User: The target is a phage-related protein: MAQTRQILEANDNVTDTLREAMSHVPPHLAAGVAQKFTALFEMYEEGHDWKVPAQCNVEGDLEARRKFYALKVKQVRCYGWYYRGNFVISHYIYKKQQKLSKADTRAVQENYRAWLQTIGEENE

The starting binder is a nanobody, numbered sequentially along its chain: EVQLVESGGGLVEAGGSLRLSCVASGLILKYLAMAWFRQVPGQEREFVSHITAKDGDTYYADSVKGRFTISRDNAKNAMYLQMNELKPDDTAVYYCAADLVFNALLTEPSDYMFWGQGTQVTVSS

Folding the sequences together gives this model.
């Protein structure tokens, strides 16, 4: 069967950011957070859209007219962007504050630019 | 809620085979990195084998290559370790482990968030 939707990771550091984010989750909630993320990934790959704003929401700009989004489970955020029907994970954070910081926005933007180079879409 | 449960351990003579199973509830194993570790009392947990999320690429400790095979059945939400040509040195408690990561090689116990309770494998000479 042809692939139509995948959850992908933009870089090799996504794992480290997930670990950092999860280290702030109270231990008794950690299993539930992981459970919900795997369910969200399955939902998307099976062709179902995430609920806005409860499960996923637009969070800012990458470049030009491109947006980035957050998947939300408790206080954990999974930032990423859509690409040809896939969702590409930039990194995770534990949301300590209500607002996204300028540093967090820059981190997504930097990961996006680096990822573009890996897929050969950035101009020389 | 979230559980990893190993089974299939037991007593077997050297040269024999066992098949370990790890069944998950509350987690969808397709999206998890999974591994087997083993532990002899008084020693640190030792990496045995790893299977990546989604693509299912496999990796083995040198001491078990060619004898052990890790696999995953996404439809049953289960992971397996087929252990052939067992040696007394394979005697240990075997643990399954999981982490919410896609395509990383994870060979250290500190890499894994979720753990089963273990199943004893004893290989007699």
């Amino acid at each position: 069967m042809a692939q139509t939707r995948q959850i992908l990771e933009a870089n090799d550091n996504v794992t480290d950011t997930l670990r950092e984010a999860m280290s702030h989750v109270p231990p008794h909630l950690a299993a539930g957070v992981a459970q919900k993320f795997t369910a969200l990934f399955e939902m998307y790959e099976e062709g179902h859209d995430w609920k806005v704003p409860a499960q996923c929401n637009v969070e800012g700009d990458l470049e030009a007219r491109r947006k980035f989004y957050a998947l939300k489970v408790k206080q954990v955020r999974c930032y990423g962007w859509y690409y040809r029907g896939n969702f590409v994970i930039s990194h995770y954070i534990y949301k300590k504050q209500q607002k996204l910081s300028k540093a967090d926005t820059r981190a997504v933007q930097e990961n996006y630019r680096a990822w573009l180079q890996t897929i050969g879409e950035e101009n020389e | 809620e979230v559980q990893l449960v190993e089974s299939g351990g037991g007593l077997v003579e050297a040269g024999g085979s066992l098949r370990l199973s790890c069944v998950a509830s509350g987690l969808i194993l397709k999206y998890l990195a999974m591994a087997w570790f083993r532990q002899v009392p008084g020693q640190e947990r030792e990496f045995v084998s790893h299977i990546t999320a989604k693509d299912g690429d496999t990796y083995y400790a040198d001491s078990v290559k060619g004898r052990f095979t890790i696999s995953r059945d996404n439809a049953k939400n289960a992971m397996y370790l087929q252990m052939n040509e067992l040696k007394p040195d394979d005697t240990a408690v075997y643990y399954c482990a999981a982490d919410l990561v896609f395509n990383a090689l994870l060979t250290e116990p500190s890499d894994y968030m979720f753990w089963g309770q273990g199943t004893q494998v004893t290989v007699s000479s």

All structures and changes in binding here are computed predictions, unconfirmed by measurement.

The binder's Asp99, in CDR3, forms a salt bridge with the target's Arg19. Might the D99M mutant be expected to bind more poorly?

Reply: No; it is predicted to bind better, and D99M enters the parent sequence. Met99 gives up the salt bridge and lies against the target's Leu18 and Arg19, while the binder's Leu100 gains contact with target Phe41. Nonpolar packing seems to be worth more here than the charge pair.

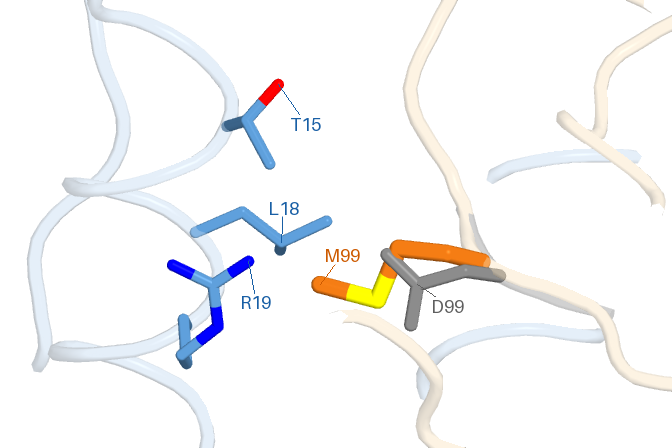
D99M beside target Thr15, Leu18 and Arg19, with the old side chain gray, the new one orange and the target's residues blue. Only one of the repeated predictions is pictured each time, with dashes for its possible hydrogen bonds; the text goes by what most predictions agree on, which may be fewer bonds.

User: The binder's Val101 rests on target Thr15. Assume V101T is introduced. Is binding predicted to drop?

Reply: No, it's predicted to rise, so V101T is kept. Thr101 still rests on Thr15 and adds hydrogen bonds to target Glu9 and Thr15. Threonine is shaped much like valine, so it probably preserves the fit while offering a hydroxyl to polar neighbors.

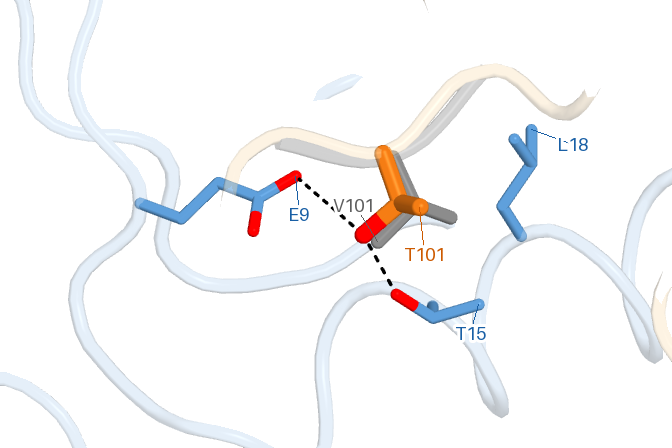
V101T with target Glu9, Thr15 and Leu18.

User: In CDR3, Phe102 contacts target Ile7, Leu8, Glu9 and Phe41, and its backbone hydrogen-bonds to Glu9. The binder's Glu108 has no stable contact. Tell me whether F102L with E108R affects binding.

Reply: It doesn't appear to in the predictions, and the parent sequence stays. Leu102 loses Phe41 but keeps the hydrogen bond and the packing along the target's strand, which may be enough. Arg108 also finds no lasting partner.

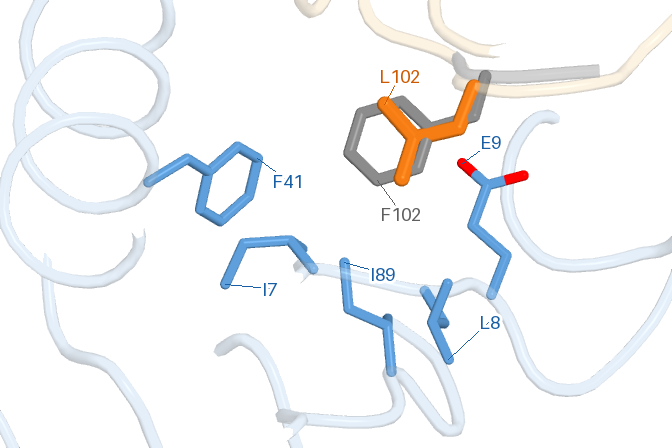
F102L with target Ile7, Leu8, Glu9, Phe41 and Ile89.

User: Tyr31, in CDR1, lies against target Thr38, Phe41, Glu42 and Glu45, hydrogen-bonding to Glu45. Leu105, in CDR3, makes no consistent contact. Might a mutant with Y31F and L105K be expected to bind more poorly?

Reply: No; better binding is expected, and both mutations are carried forward. Phe31 keeps the packing without the hydrogen bond, and Lys105 doesn't steadily engage the target. Elsewhere, binder Lys30 gains a salt bridge to target Glu42 and binder Phe102 reaches target Ile89, while binder Leu100 leaves target Phe37. The hydroxyl looks dispensable, but neither mutation can be credited alone.

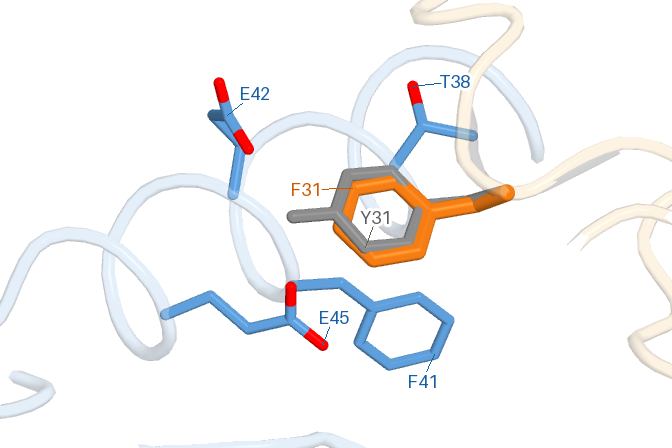
Y31F with target Thr38, Phe41, Glu42 and Glu45.

User: Gly26, in CDR1, grazes target Gln35, and the binder's Phe102 now spans the target's strand, Phe41 and Ile89. Assume G26H and F102G are introduced. Is binding predicted to drop?

Reply: Yes, it's predicted to drop sharply, and neither is kept. His26 settles against Gln35, but Gly102 retains only the backbone hydrogen bond to target Glu9. Binder Leu100 regains target Phe37, and binder Lys30 loses target Glu42. Removing the large hydrophobic side chain is the likelier cause, though G26H may contribute.

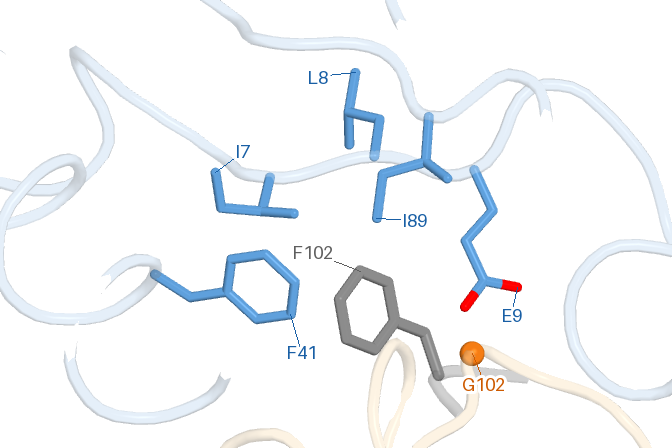
F102G with target Ile7, Leu8, Glu9, Phe41 and Ile89.

User: Starting from those same Phe102 contacts, tell me whether F102L alone affects binding.

Reply: It doesn't appear to; predicted binding is similar, and Phe102 stays. Leu102 holds target Ile7, Leu8 and Glu9, including the hydrogen bond, but misses Phe41 and Ile89. The binder's framework Val2 also loses target Gln35. This suggests that covering the strand matters more than having an aromatic ring.

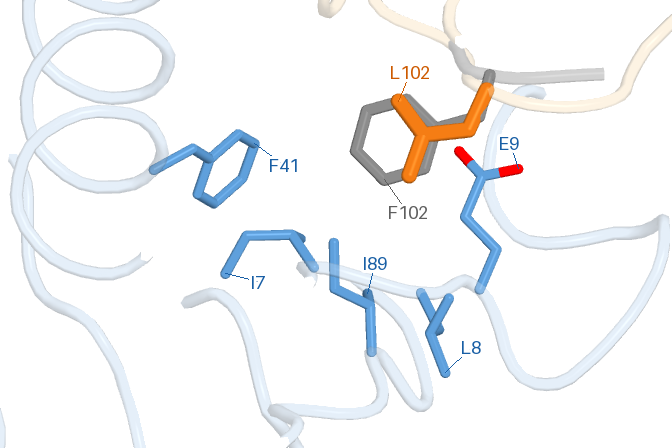
F102L beside target Ile7, Leu8, Glu9, Phe41 and Ile89.

User: The binder's Phe31 sits on target Thr38, Phe41, Glu42 and Glu45, while its neighbor Leu32 just brushes Thr38. Might a mutant with F31L and L32P be expected to bind more poorly?

Reply: Yes, much poorer binding is expected, so the parent sequence stands. The mutant can't be placed reliably on the target, leaving no contacts to interpret. Leucine may cover the helix less well than the ring, or proline may distort CDR1.

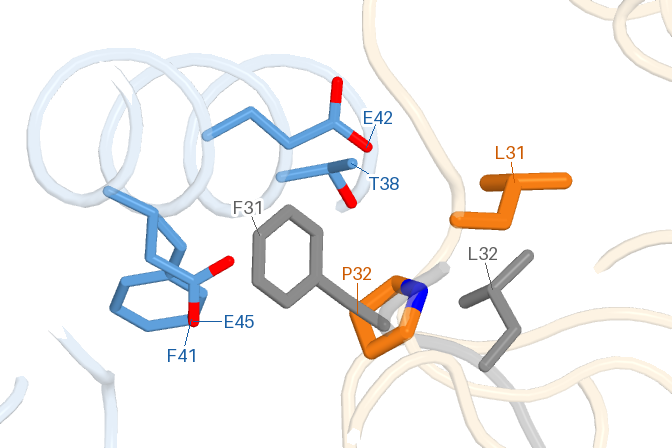
F31L and L32P with target Thr38, Phe41, Glu42 and Glu45.

User: The binder's Lys30 forms salt bridges with target Glu42 and Glu45, on the patch that Phe31 covers. Assume K30S and F31E are introduced. Is binding predicted to drop?

Reply: Yes, a large drop is predicted, and both are discarded. No dependable bound arrangement emerges. Plausibly, removing a positive charge and adding a negative one beside the target's glutamates turns attraction into repulsion, on top of losing the ring's packing.

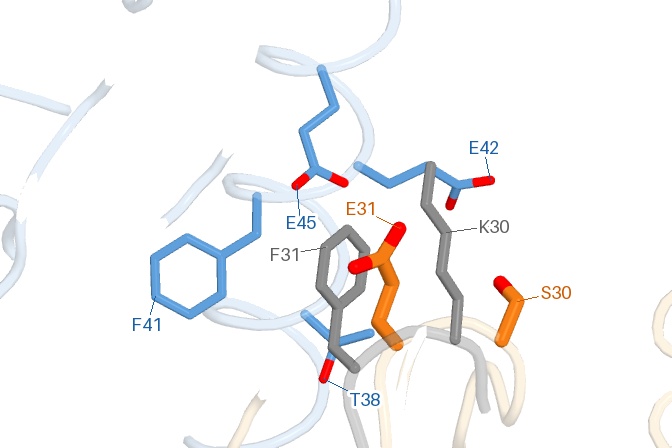
K30S and F31E with target Thr38, Phe41, Glu42 and Glu45.

User: Ala53, in CDR2, has no persistent contact with the target. Tell me whether A53G affects binding.

Reply: It seems to: predicted binding weakens, so Ala53 stays. Gly53 has no persistent contact either, so contacts don't explain the result. Glycine might loosen the loop that positions the binder's Lys54.

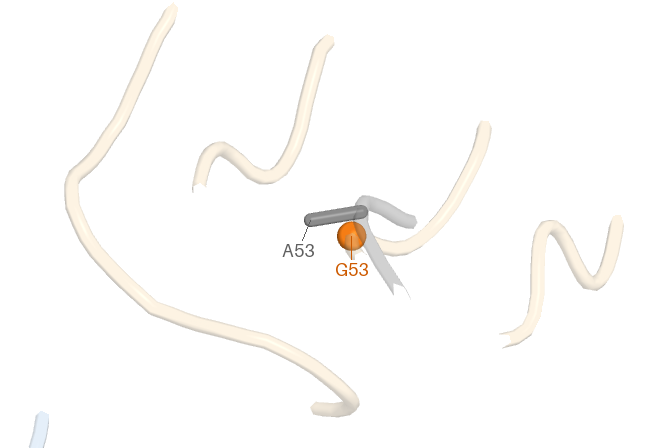
A53G, with no target residue close enough to draw.

User: Ala104, in CDR3, only skims target Thr15. Might the A104L mutant be expected to bind more poorly?

Reply: No; binding is expected to be similar, and the mutation isn't adopted. Leu104 reaches target Asp12, but a hydrophobic side chain probably gains little against a charged residue.

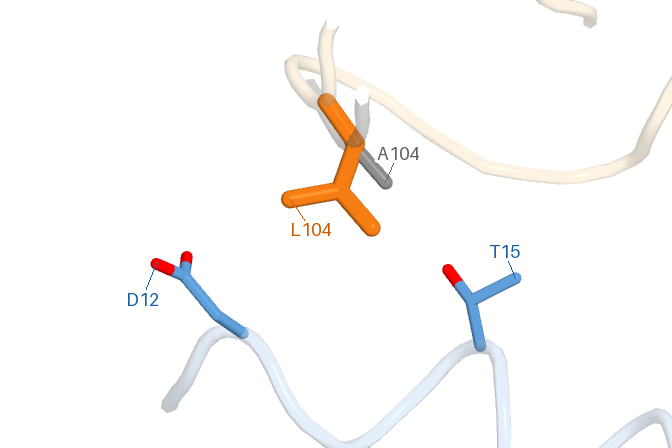
A104L with target Asp12 and Thr15.

User: Leu27, in CDR1, nestles against target Ala34 and Gln35. Assume L27D is introduced. Is binding predicted to drop?

Reply: Yes, it's predicted to drop steeply, and Leu27 is retained. How this mutant would sit on the target is uncertain. Aspartate likely forfeits leucine's nonpolar packing and brings a charge that is costly to bury against the helix.

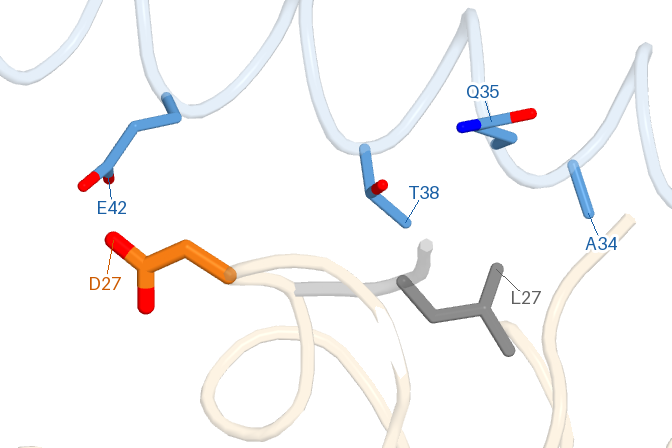
L27D laid onto the parent sequence's pose, with target Ala34, Gln35, Thr38 and Glu42.

User: The binder's Glu108 has no regular partner on the target. Tell me whether E108R alone affects binding.

Reply: It doesn't appear to; computed binding is about level, and the parent sequence is unchanged. Arg108 has no regular partner either, which probably explains why reversing the charge matters so little.

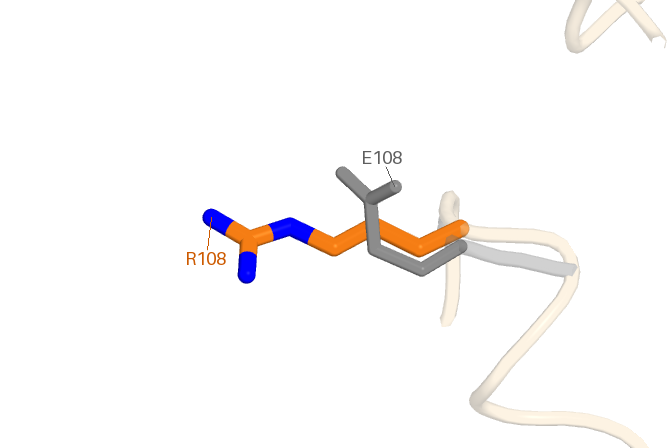
E108R, with no target residue near enough to show.

User: The binder's Gly26 lightly touches target Gln35. Lys54, in CDR2, hydrogen-bonds to the backbone of target Ile7 and forms a salt bridge with Glu45. Might a mutant with G26R and K54A be expected to bind more poorly?

Reply: Yes, far poorer binding is expected, and neither is carried forward. Arg26 lies against Gln35, but Ala54 loses the lysine's interactions. Binder Lys30 also loses its bridge to target Glu42, and binder Phe102 slips off target Leu8 and Ile89. Lys54 may anchor the binder to both strand and helix, although harm from G26R can't be excluded.

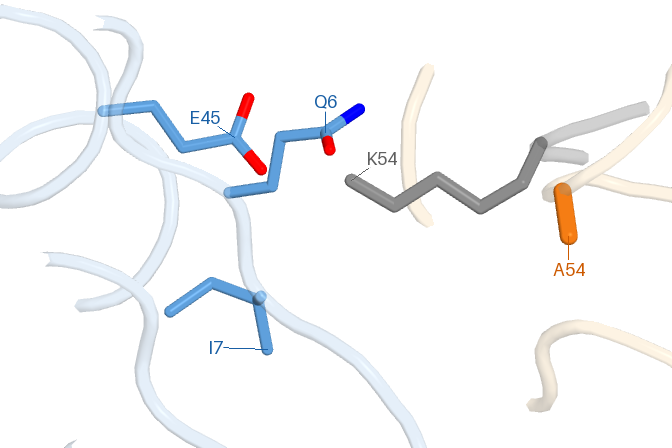
K54A with target Gln6, Ile7 and Glu45.

User: Asp57, in CDR2, makes no sustained contact with the target. Assume D57I is introduced. Is binding predicted to drop?

Reply: No, it's predicted to stay level, and Asp57 remains. Ile57 doesn't engage the target either, so the interface is probably indifferent to this swap.

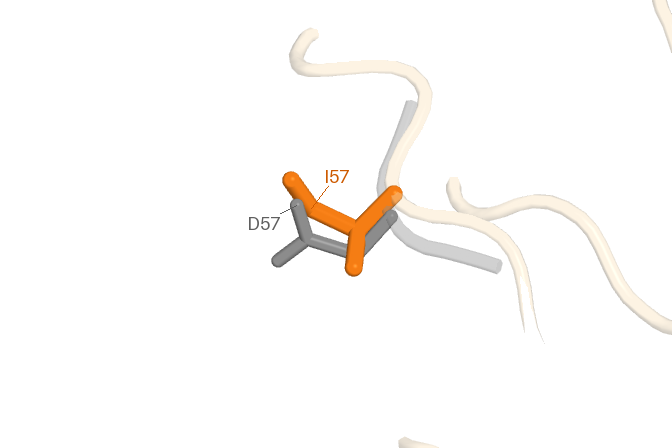
D57I, with no target residue within drawing range.

User: Ile28, in CDR1, presses on target Thr38 and Glu42, and its backbone hydrogen-bonds to Thr38, which the binder's Leu32 grazes. Tell me whether I28L with L32K affects binding.

Reply: It seems to: predicted binding weakens greatly, so the parent sequence is kept. The modelled complex is too uncertain to give new contacts. Leucine's different branching may spoil the fit, or lysine may disrupt a role of Leu32 in supporting the loop.

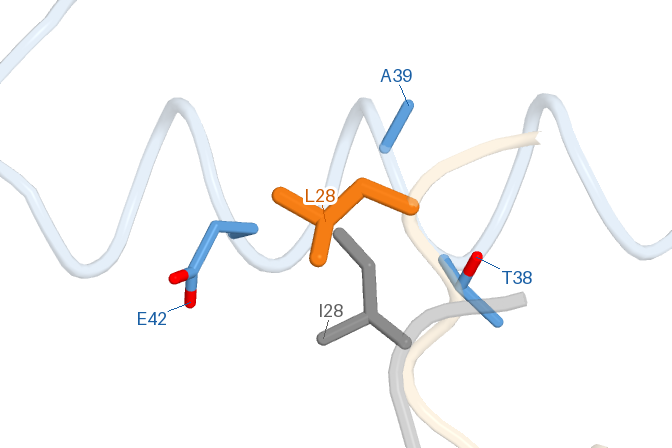
I28L laid onto the parent sequence's pose, with target Thr38, Ala39 and Glu42.

User: Asp111, in CDR3, holds target Arg19 through a salt bridge and a backbone hydrogen bond. Might the D111E mutant be expected to bind more poorly?

Reply: No; similar binding is expected, and Asp111 stays. Glu111 keeps the backbone hydrogen bond but loses the salt bridge, suggesting that this charge pair adds little.

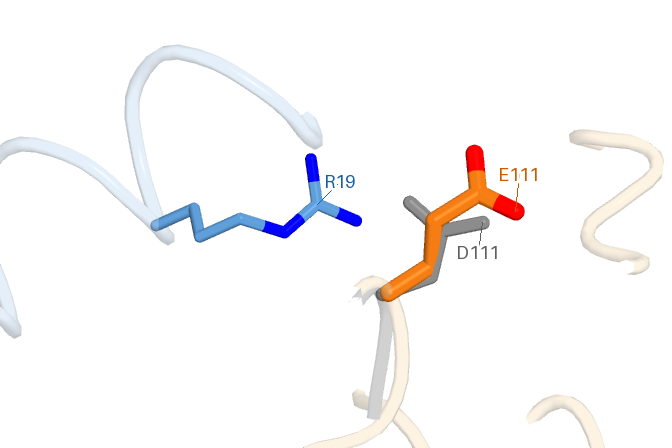
D111E with target Arg19.

User: Which design comes out best, and what does this target want from a binder?

Reply: The best carries D99M, V101T, Y31F and L105K. It is predicted to bind far better than the starting nanobody, with a confidently modelled interface.

Its sequence is: EVQLVESGGGLVEAGGSLRLSCVASGLILKFLAMAWFRQVPGQEREFVSHITAKDGDTYYADSVKGRFTISRDNAKNAMYLQMNELKPDDTAVYYCAAMLTFNAKLTEPSDYMFWGQGTQVTVSS

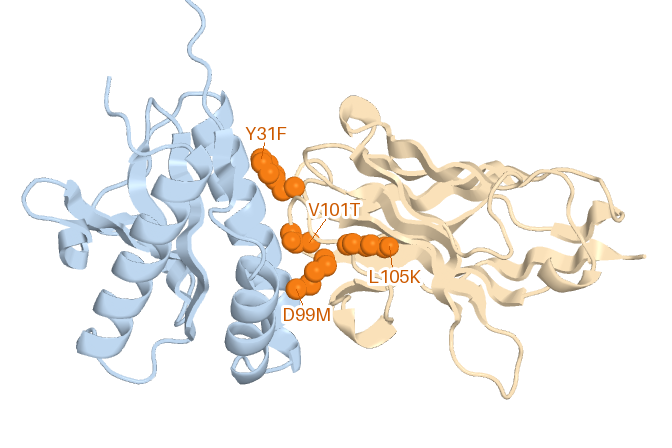
The whole final complex, with the target pale blue, the binder pale orange and the side chains that differ from the start as orange spheres.

The predictions favor hydrophobic side chains at binder positions 27, 28 and 31, against the target's helical face from Ala34 to Glu45. Beside them, they favor positive charge: binder Lys30 pairs with target Glu42 and Glu45, and binder Lys54 links target Glu45 with the Ile7 backbone.

In CDR3, they favor methionine over aspartate at 99, threonine at 101 to hydrogen-bond with target Thr15, and phenylalanine or leucine at 102 along the target's strand. The binder's Val2, Leu100, Met113 and Phe114 add packing, though no mutant tests them. The swaps at binder positions 57, 104, 108 and 111 make little predicted difference.

The predictions argue most directly against aspartate at binder position 27 and glycine at 53. With less certainty, because those mutations come in pairs, they also argue against stripping the side chain from 54 or 102, adding bulk at 26, making 30 and 31 more acidic, and placing proline or lysine at 32.